Nanobody variants against the kinase domain of myosin heavy chain kinase B

Target, the alpha-type protein kinase domain of Dictyostelium discoideum myosin heavy chain kinase B: DPYTTTAQWTCTATLVKVEPVPFAEGAFRKAYHTLDLSKSGASGRYVSKIGKKPTPRPSYFEDVKMQMIAKKWADKYNSFKPPKKIEFLQSCVLEFVDRTSSDLICGAEPYVEGQYRKYNNNSGFVSNDERNTPQSFSHFTYEHSNHQLLIIDIQGVGDHYTDPQIHTYDGVGFGIGNLGQKGFEKFLDTHKCNAICQYLNLQSI

Starting binder, a nanobody (VHH): QLQLVESGGGLVQAGGSMRLSCAASRNIILYELGWHRQAPGKQRELVAKILSRLTNYADSVKGRFTISRDNTKNTVYLQMNSLKVEDTAVYYCAAEDILSLDYYWGQGTQVTVSS

The site centers on two helical stretches of the target, one carrying Lys72, Trp73, Lys76 and Phe80, the other Phe140, Glu143 and His144. Target Asn146, Gln148, Leu149 and the N-terminal loop extend it. Numbering is sequential along each chain, without an antibody scheme. All structures and effects on binding here are computed, not measured.

1. Asn56Ile/Tyr103Val changes a CDR2 residue resting on target Phe80 and a CDR3 residue that packs and pairs backbones with target Thr5. The likely effect is slightly stronger binding than the start, and this mutant becomes the running best. Ile56 stays on Phe80, while Val103 keeps only the backbone hydrogen bond. Isoleucine may suit the aromatic ring better than an amide does, but this mutant cannot separate the two changes.

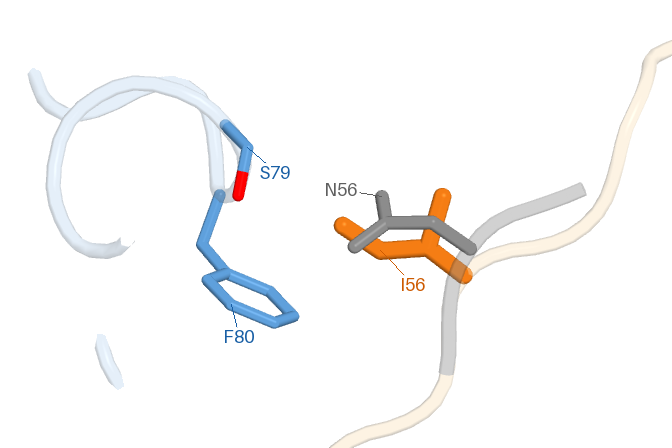
Asn56Ile is shown with the old side chain gray, the new one orange, and target Ser79 and Phe80 blue. In every panel, a dashed line is a polar contact in that particular model; the text follows the consensus of the predictions, so the two can differ.

2. Arg53Ser replaces a CDR2 arginine that forms a salt bridge with target Glu143, lies against His144 and hydrogen-bonds to the Asn201 backbone. Predicted affinity is similar, so the running best stands. Serine only grazes His144, suggesting that the arginine's polar contacts do little more than repay the cost of shedding water.

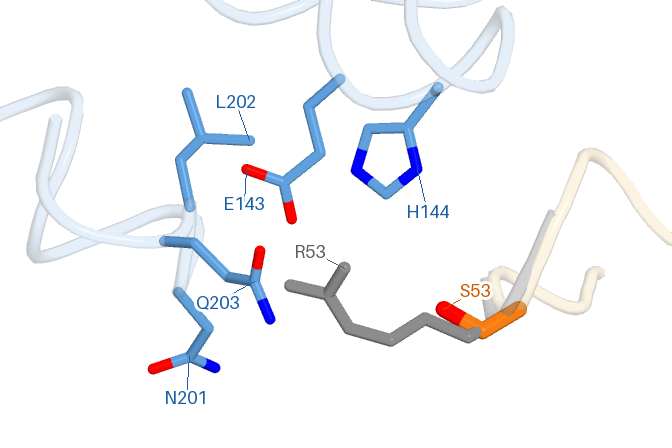
Arg53Ser is shown with target Glu143, His144 and Asn201.

3. Val103Thr adds a hydroxyl where the binder pairs backbones with target Thr5. The mutant is computed to be affinity-neutral and is not kept. Thr103 has no lasting target contact, so that pairing may be worth little.

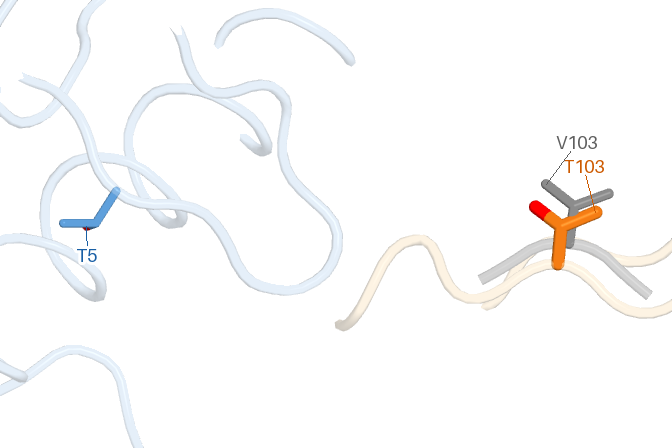
Val103Thr is shown with target Thr5.

4. Leu99Phe/Asp102Glu alters two CDR3 residues, the first against target Leu149, the second skimming target Thr5 to Ala7. Together they have a neutral predicted influence on binding, and neither is kept. Phe99 adds target Gln148 and Thr168, and Glu102 settles on Thr6. The extra contacts bring no evident benefit.

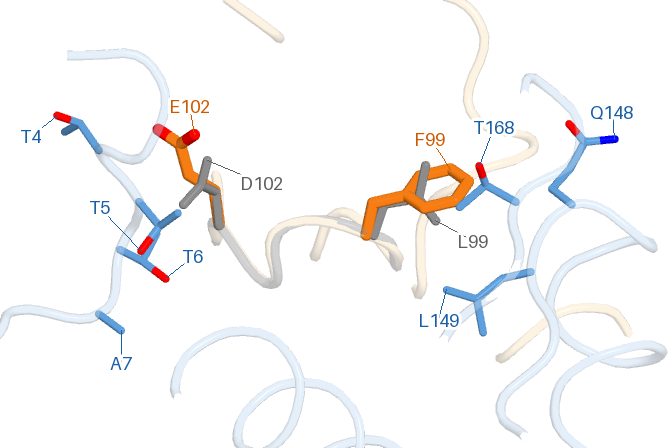
Leu99Phe/Asp102Glu is shown with target Thr6, Gln148, Leu149 and Thr168.

5. Leu30His changes a CDR1 residue lying on target Gln148. Modelled engagement probably wanes, and leucine stays. Histidine still meets Gln148, but binder Ile29 loses its backbone hydrogen bond to target Asn146. The polar ring may be costlier to bury than leucine.

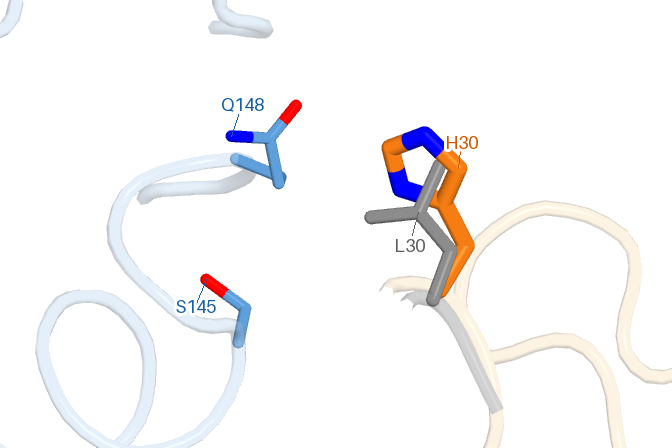
Leu30His is shown with target Ser145 and Gln148.

6. Ile29Thr alters the neighboring residue, which touches target Asn146 and hydrogen-bonds to it through the backbone. It is likely neutral for binding and is not kept. Threonine hardly reaches Asn146, suggesting that this contact contributes little.

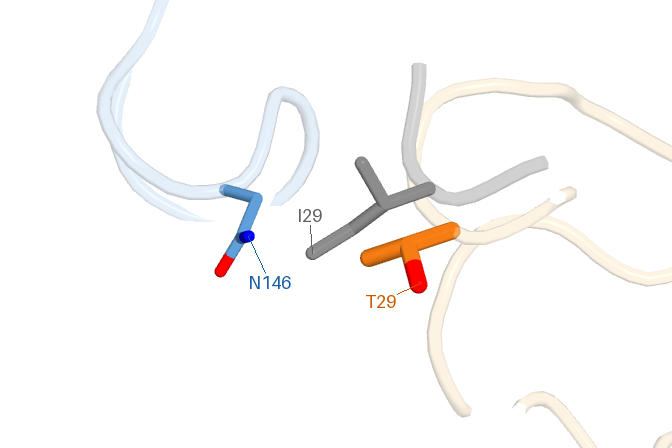
Ile29Thr is shown with target Asn146.

7. Arg53Asn puts a short amide in place of the arginine that reaches target Glu143, His144 and Asn201. Binding is expected to be neither stronger nor weaker, and arginine stays. Like serine, asparagine merely brushes His144, again implying that the salt bridge is dispensable.

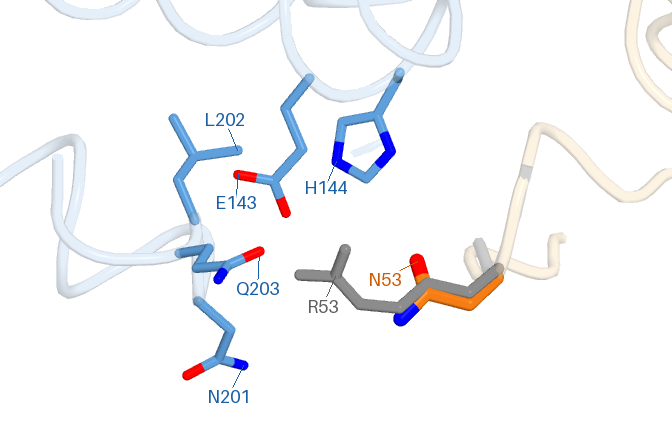
Arg53Asn is shown with target Glu143, His144 and Asn201.

8. Ile98Leu reshapes a CDR3 residue that lies against target Trp73 and Ser145, with a backbone hydrogen bond to Trp73. Predicted affinity is higher, making this the running best. Leucine packs against Trp73 and target Lys76, without the hydrogen bond in this model. Moving the branch one carbon outward may let the side chain fit the helix better.

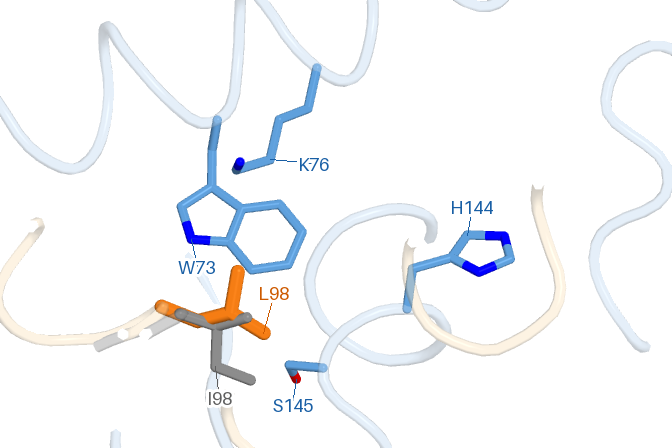
Ile98Leu is shown with target Trp73, Lys76, His144 and Ser145.

9. Leu54Gly/Glu96Asp changes a CDR2 leucine set among target Phe80, Phe140 and His144, and a CDR3 glutamate salt-bridged to target Lys76. The mutant is predicted to reduce affinity greatly and is dropped. Neither new residue holds a contact, the binder shifts, and its Leu51 leaves target Trp73. Glycine presumably leaves the aromatic patch uncovered and aspartate may be too short for the bridge, but their shares of the loss are unknown.

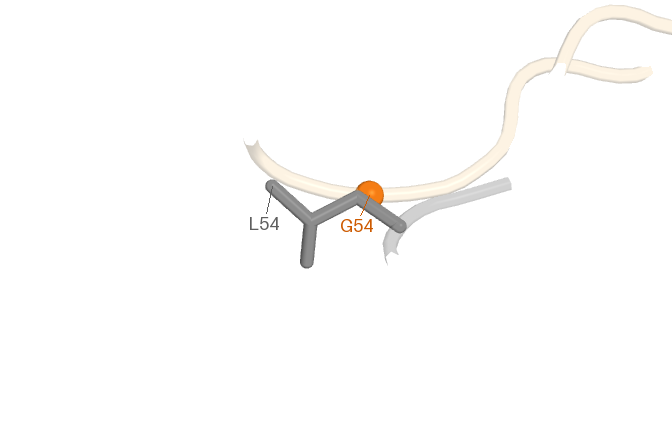
Leu54Gly is shown with the old binder laid onto the new pose and no target residue near enough to draw.

10. Asp102Ser removes a charge from a residue now resting on target Thr6. Its predicted influence on binding is neutral, and it is not kept. Serine hydrogen-bonds to target Thr5, while binder Val103 and Trp105 lose backbone bonds to the same loop, so gains and losses may cancel.

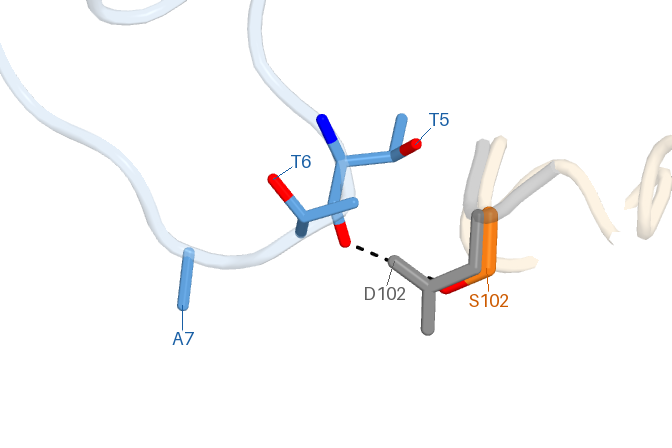
Asp102Ser is shown with target Thr5, Thr6 and Ala7.

11. Leu99Trp enlarges a residue now touching target Leu149 and Phe174. Modelled engagement weakens, so leucine stays. Tryptophan leaves both for target Gln148, Thr168 and Asp170. The indole may be too bulky to sit well where leucine does.

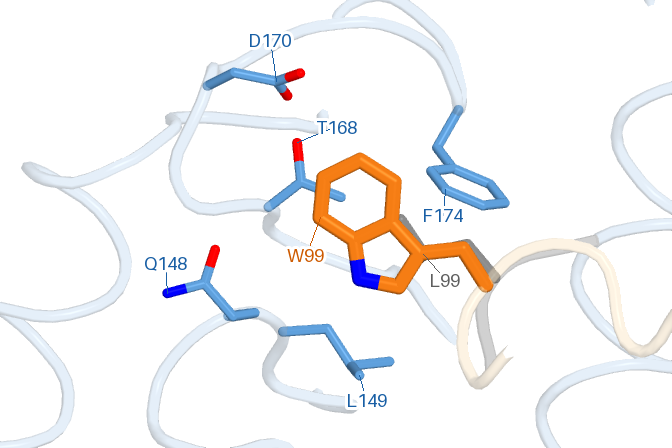
Leu99Trp is shown with target Gln148, Leu149, Thr168, Asp170 and Phe174.

12. Ile56Leu swaps isomers against target Phe80. It is likely neutral for binding, and isoleucine stays. Leucine covers the same ring, which seems indifferent to where the side chain branches.

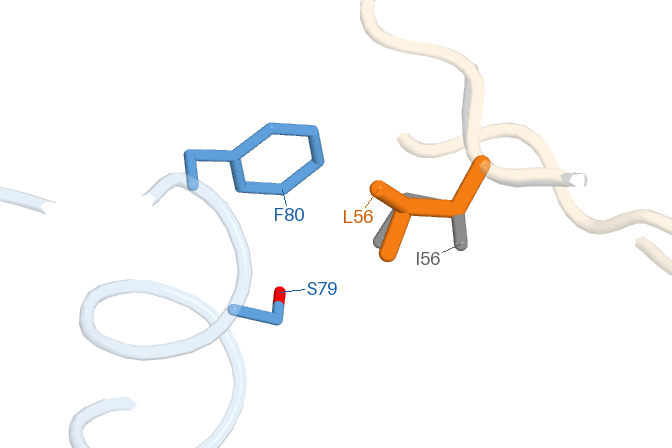
Ile56Leu is shown with target Ser79 and Phe80.

13. Leu54Val/Leu101Phe shrinks the residue on target Phe80, Phe140 and His144 and enlarges one on target Ile69 and Lys72. Binding is expected to stay about the same, and neither change is kept. Val54 loses Phe140, while Phe101 adds target Trp73 and Lys76. Both may be tolerated, or one may offset the other.

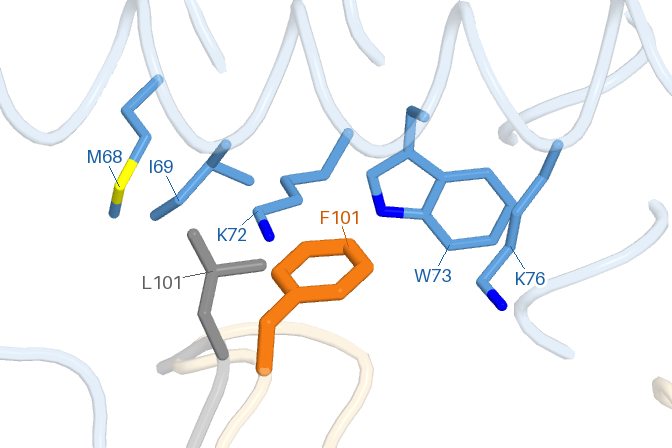
Leu101Phe is shown with target Ile69, Lys72, Trp73 and Lys76.

14. Leu99Trp/Val103Tyr replaces the leucine on target Leu149 and Phe174 and the valine paired with the target Thr5 backbone. Predicted affinity is lower, and the running best stands. Tyr103 keeps the pairing and leans on Thr5. This time Trp99 retains both hydrophobic partners while adding target Thr168 and Asp170. Since tryptophan alone also lowers predicted binding, it is the likelier cause, perhaps through crowding near the charged Asp170.

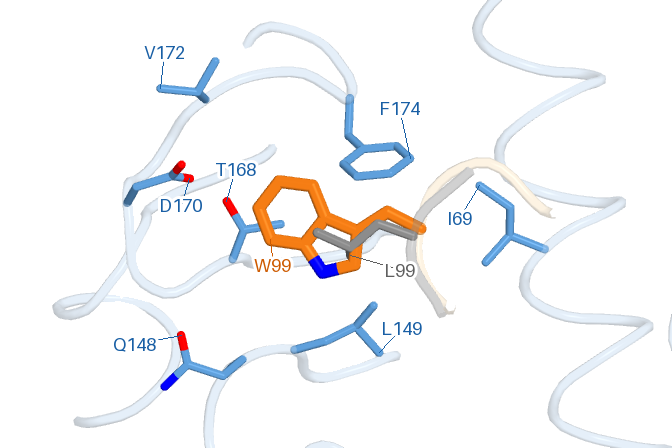
Leu99Trp is shown with target Leu149, Thr168, Asp170 and Phe174.

15. Asp97Ser changes a CDR3 residue with no persistent target contact. The mutant is computed to enhance affinity and becomes the running best. Serine only grazes target Lys72, but binder Leu98 trades target Lys76 for Ser145, and binder Leu101 reaches target Ala7. Direct contacts do not explain the gain; a small, uncharged residue may let the loop settle better.

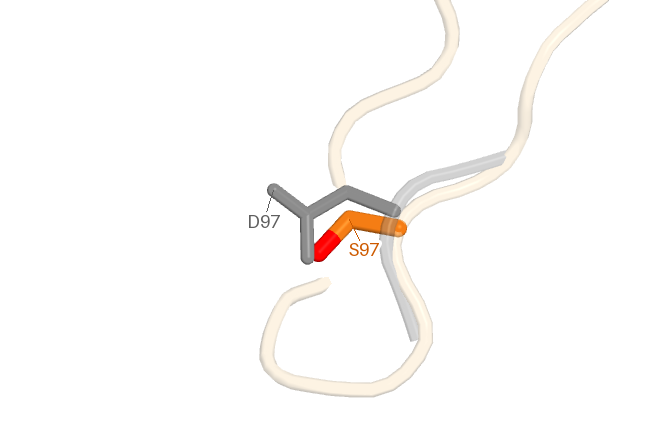
Asp97Ser is shown with no target residue near enough to draw.

16. Val103Tyr restores the starting residue at the backbone pairing with target Thr5. Its predicted influence is neutral, and valine stays. The pairing persists, apparently regardless of side-chain size. This hints that Asn56Ile supplies the first mutant's slight gain, although the background differs.

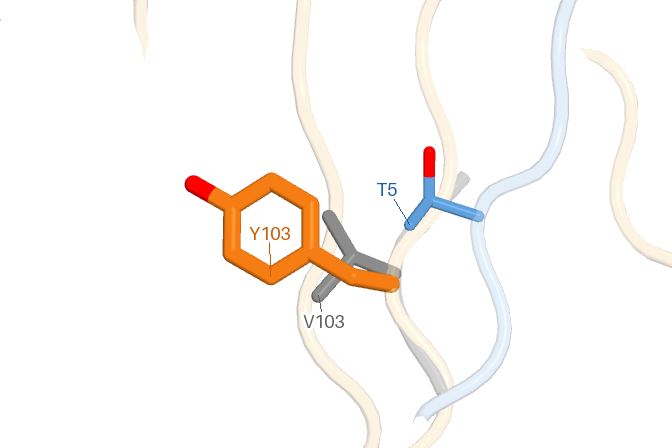
Val103Tyr is shown with target Thr5.

17. Leu98Tyr replaces a leucine that now lies on target Trp73 and Ser145, its backbone hydrogen-bonded to Trp73. Modelled engagement is essentially unchanged, and leucine stays. Tyrosine keeps these contacts and bonds to the target His144 backbone, but binder Leu54 loses target Phe140 and binder Leu101 loses target Ala7, which may cancel any gain.

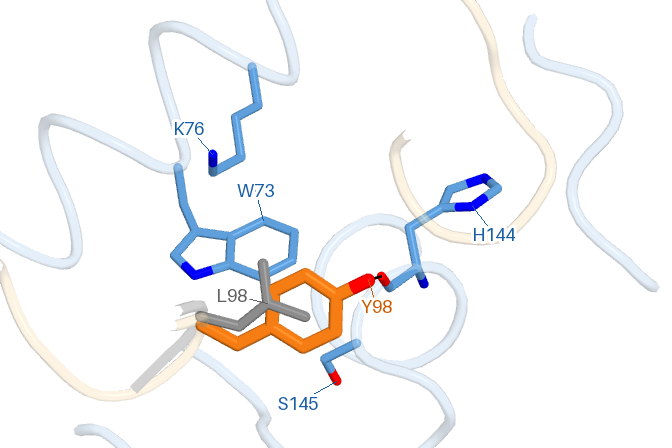
Leu98Tyr is shown with target Trp73, Lys76, His144 and Ser145.

The best design overall carries Asn56Ile/Asp97Ser/Ile98Leu/Tyr103Val and is predicted to bind far better than the start, with a confidently modelled interface.

Final sequence: QLQLVESGGGLVQAGGSMRLSCAASRNIILYELGWHRQAPGKQRELVAKILSRLTIYADSVKGRFTISRDNTKNTVYLQMNSLKVEDTAVYYCAAESLLSLDVYWGQGTQVTVSS

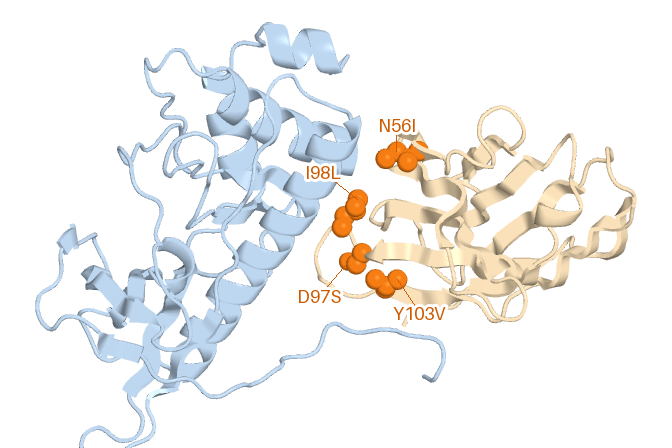
The final complex is shown with the target pale blue, the binder pale orange, and side chains that differ from the start as orange spheres.

The predictions favor medium-sized hydrophobic side chains over the target's helices: binder Leu51 and Leu98 on Trp73, Leu54 among Phe80, Phe140 and His144, isoleucine or leucine at 56 on Phe80, and Leu101 on Ile69 and Lys72. At binder position 98, leucine outranks isoleucine, and tyrosine matches leucine. Binder Glu32 and Glu96 supply negative charge opposite target Lys76, with Glu96 also reaching Lys72, whereas position 97 does better with serine than aspartate. Binder positions 29, 53, 102 and 103 tolerate the alternatives tried, even when contacts are lost.

The predictions favor leucine, or possibly phenylalanine, at binder position 99 against target Leu149. They argue against tryptophan there, probably against histidine at 30, and most strongly against shortening Leu54 to glycine together with Glu96 to aspartate.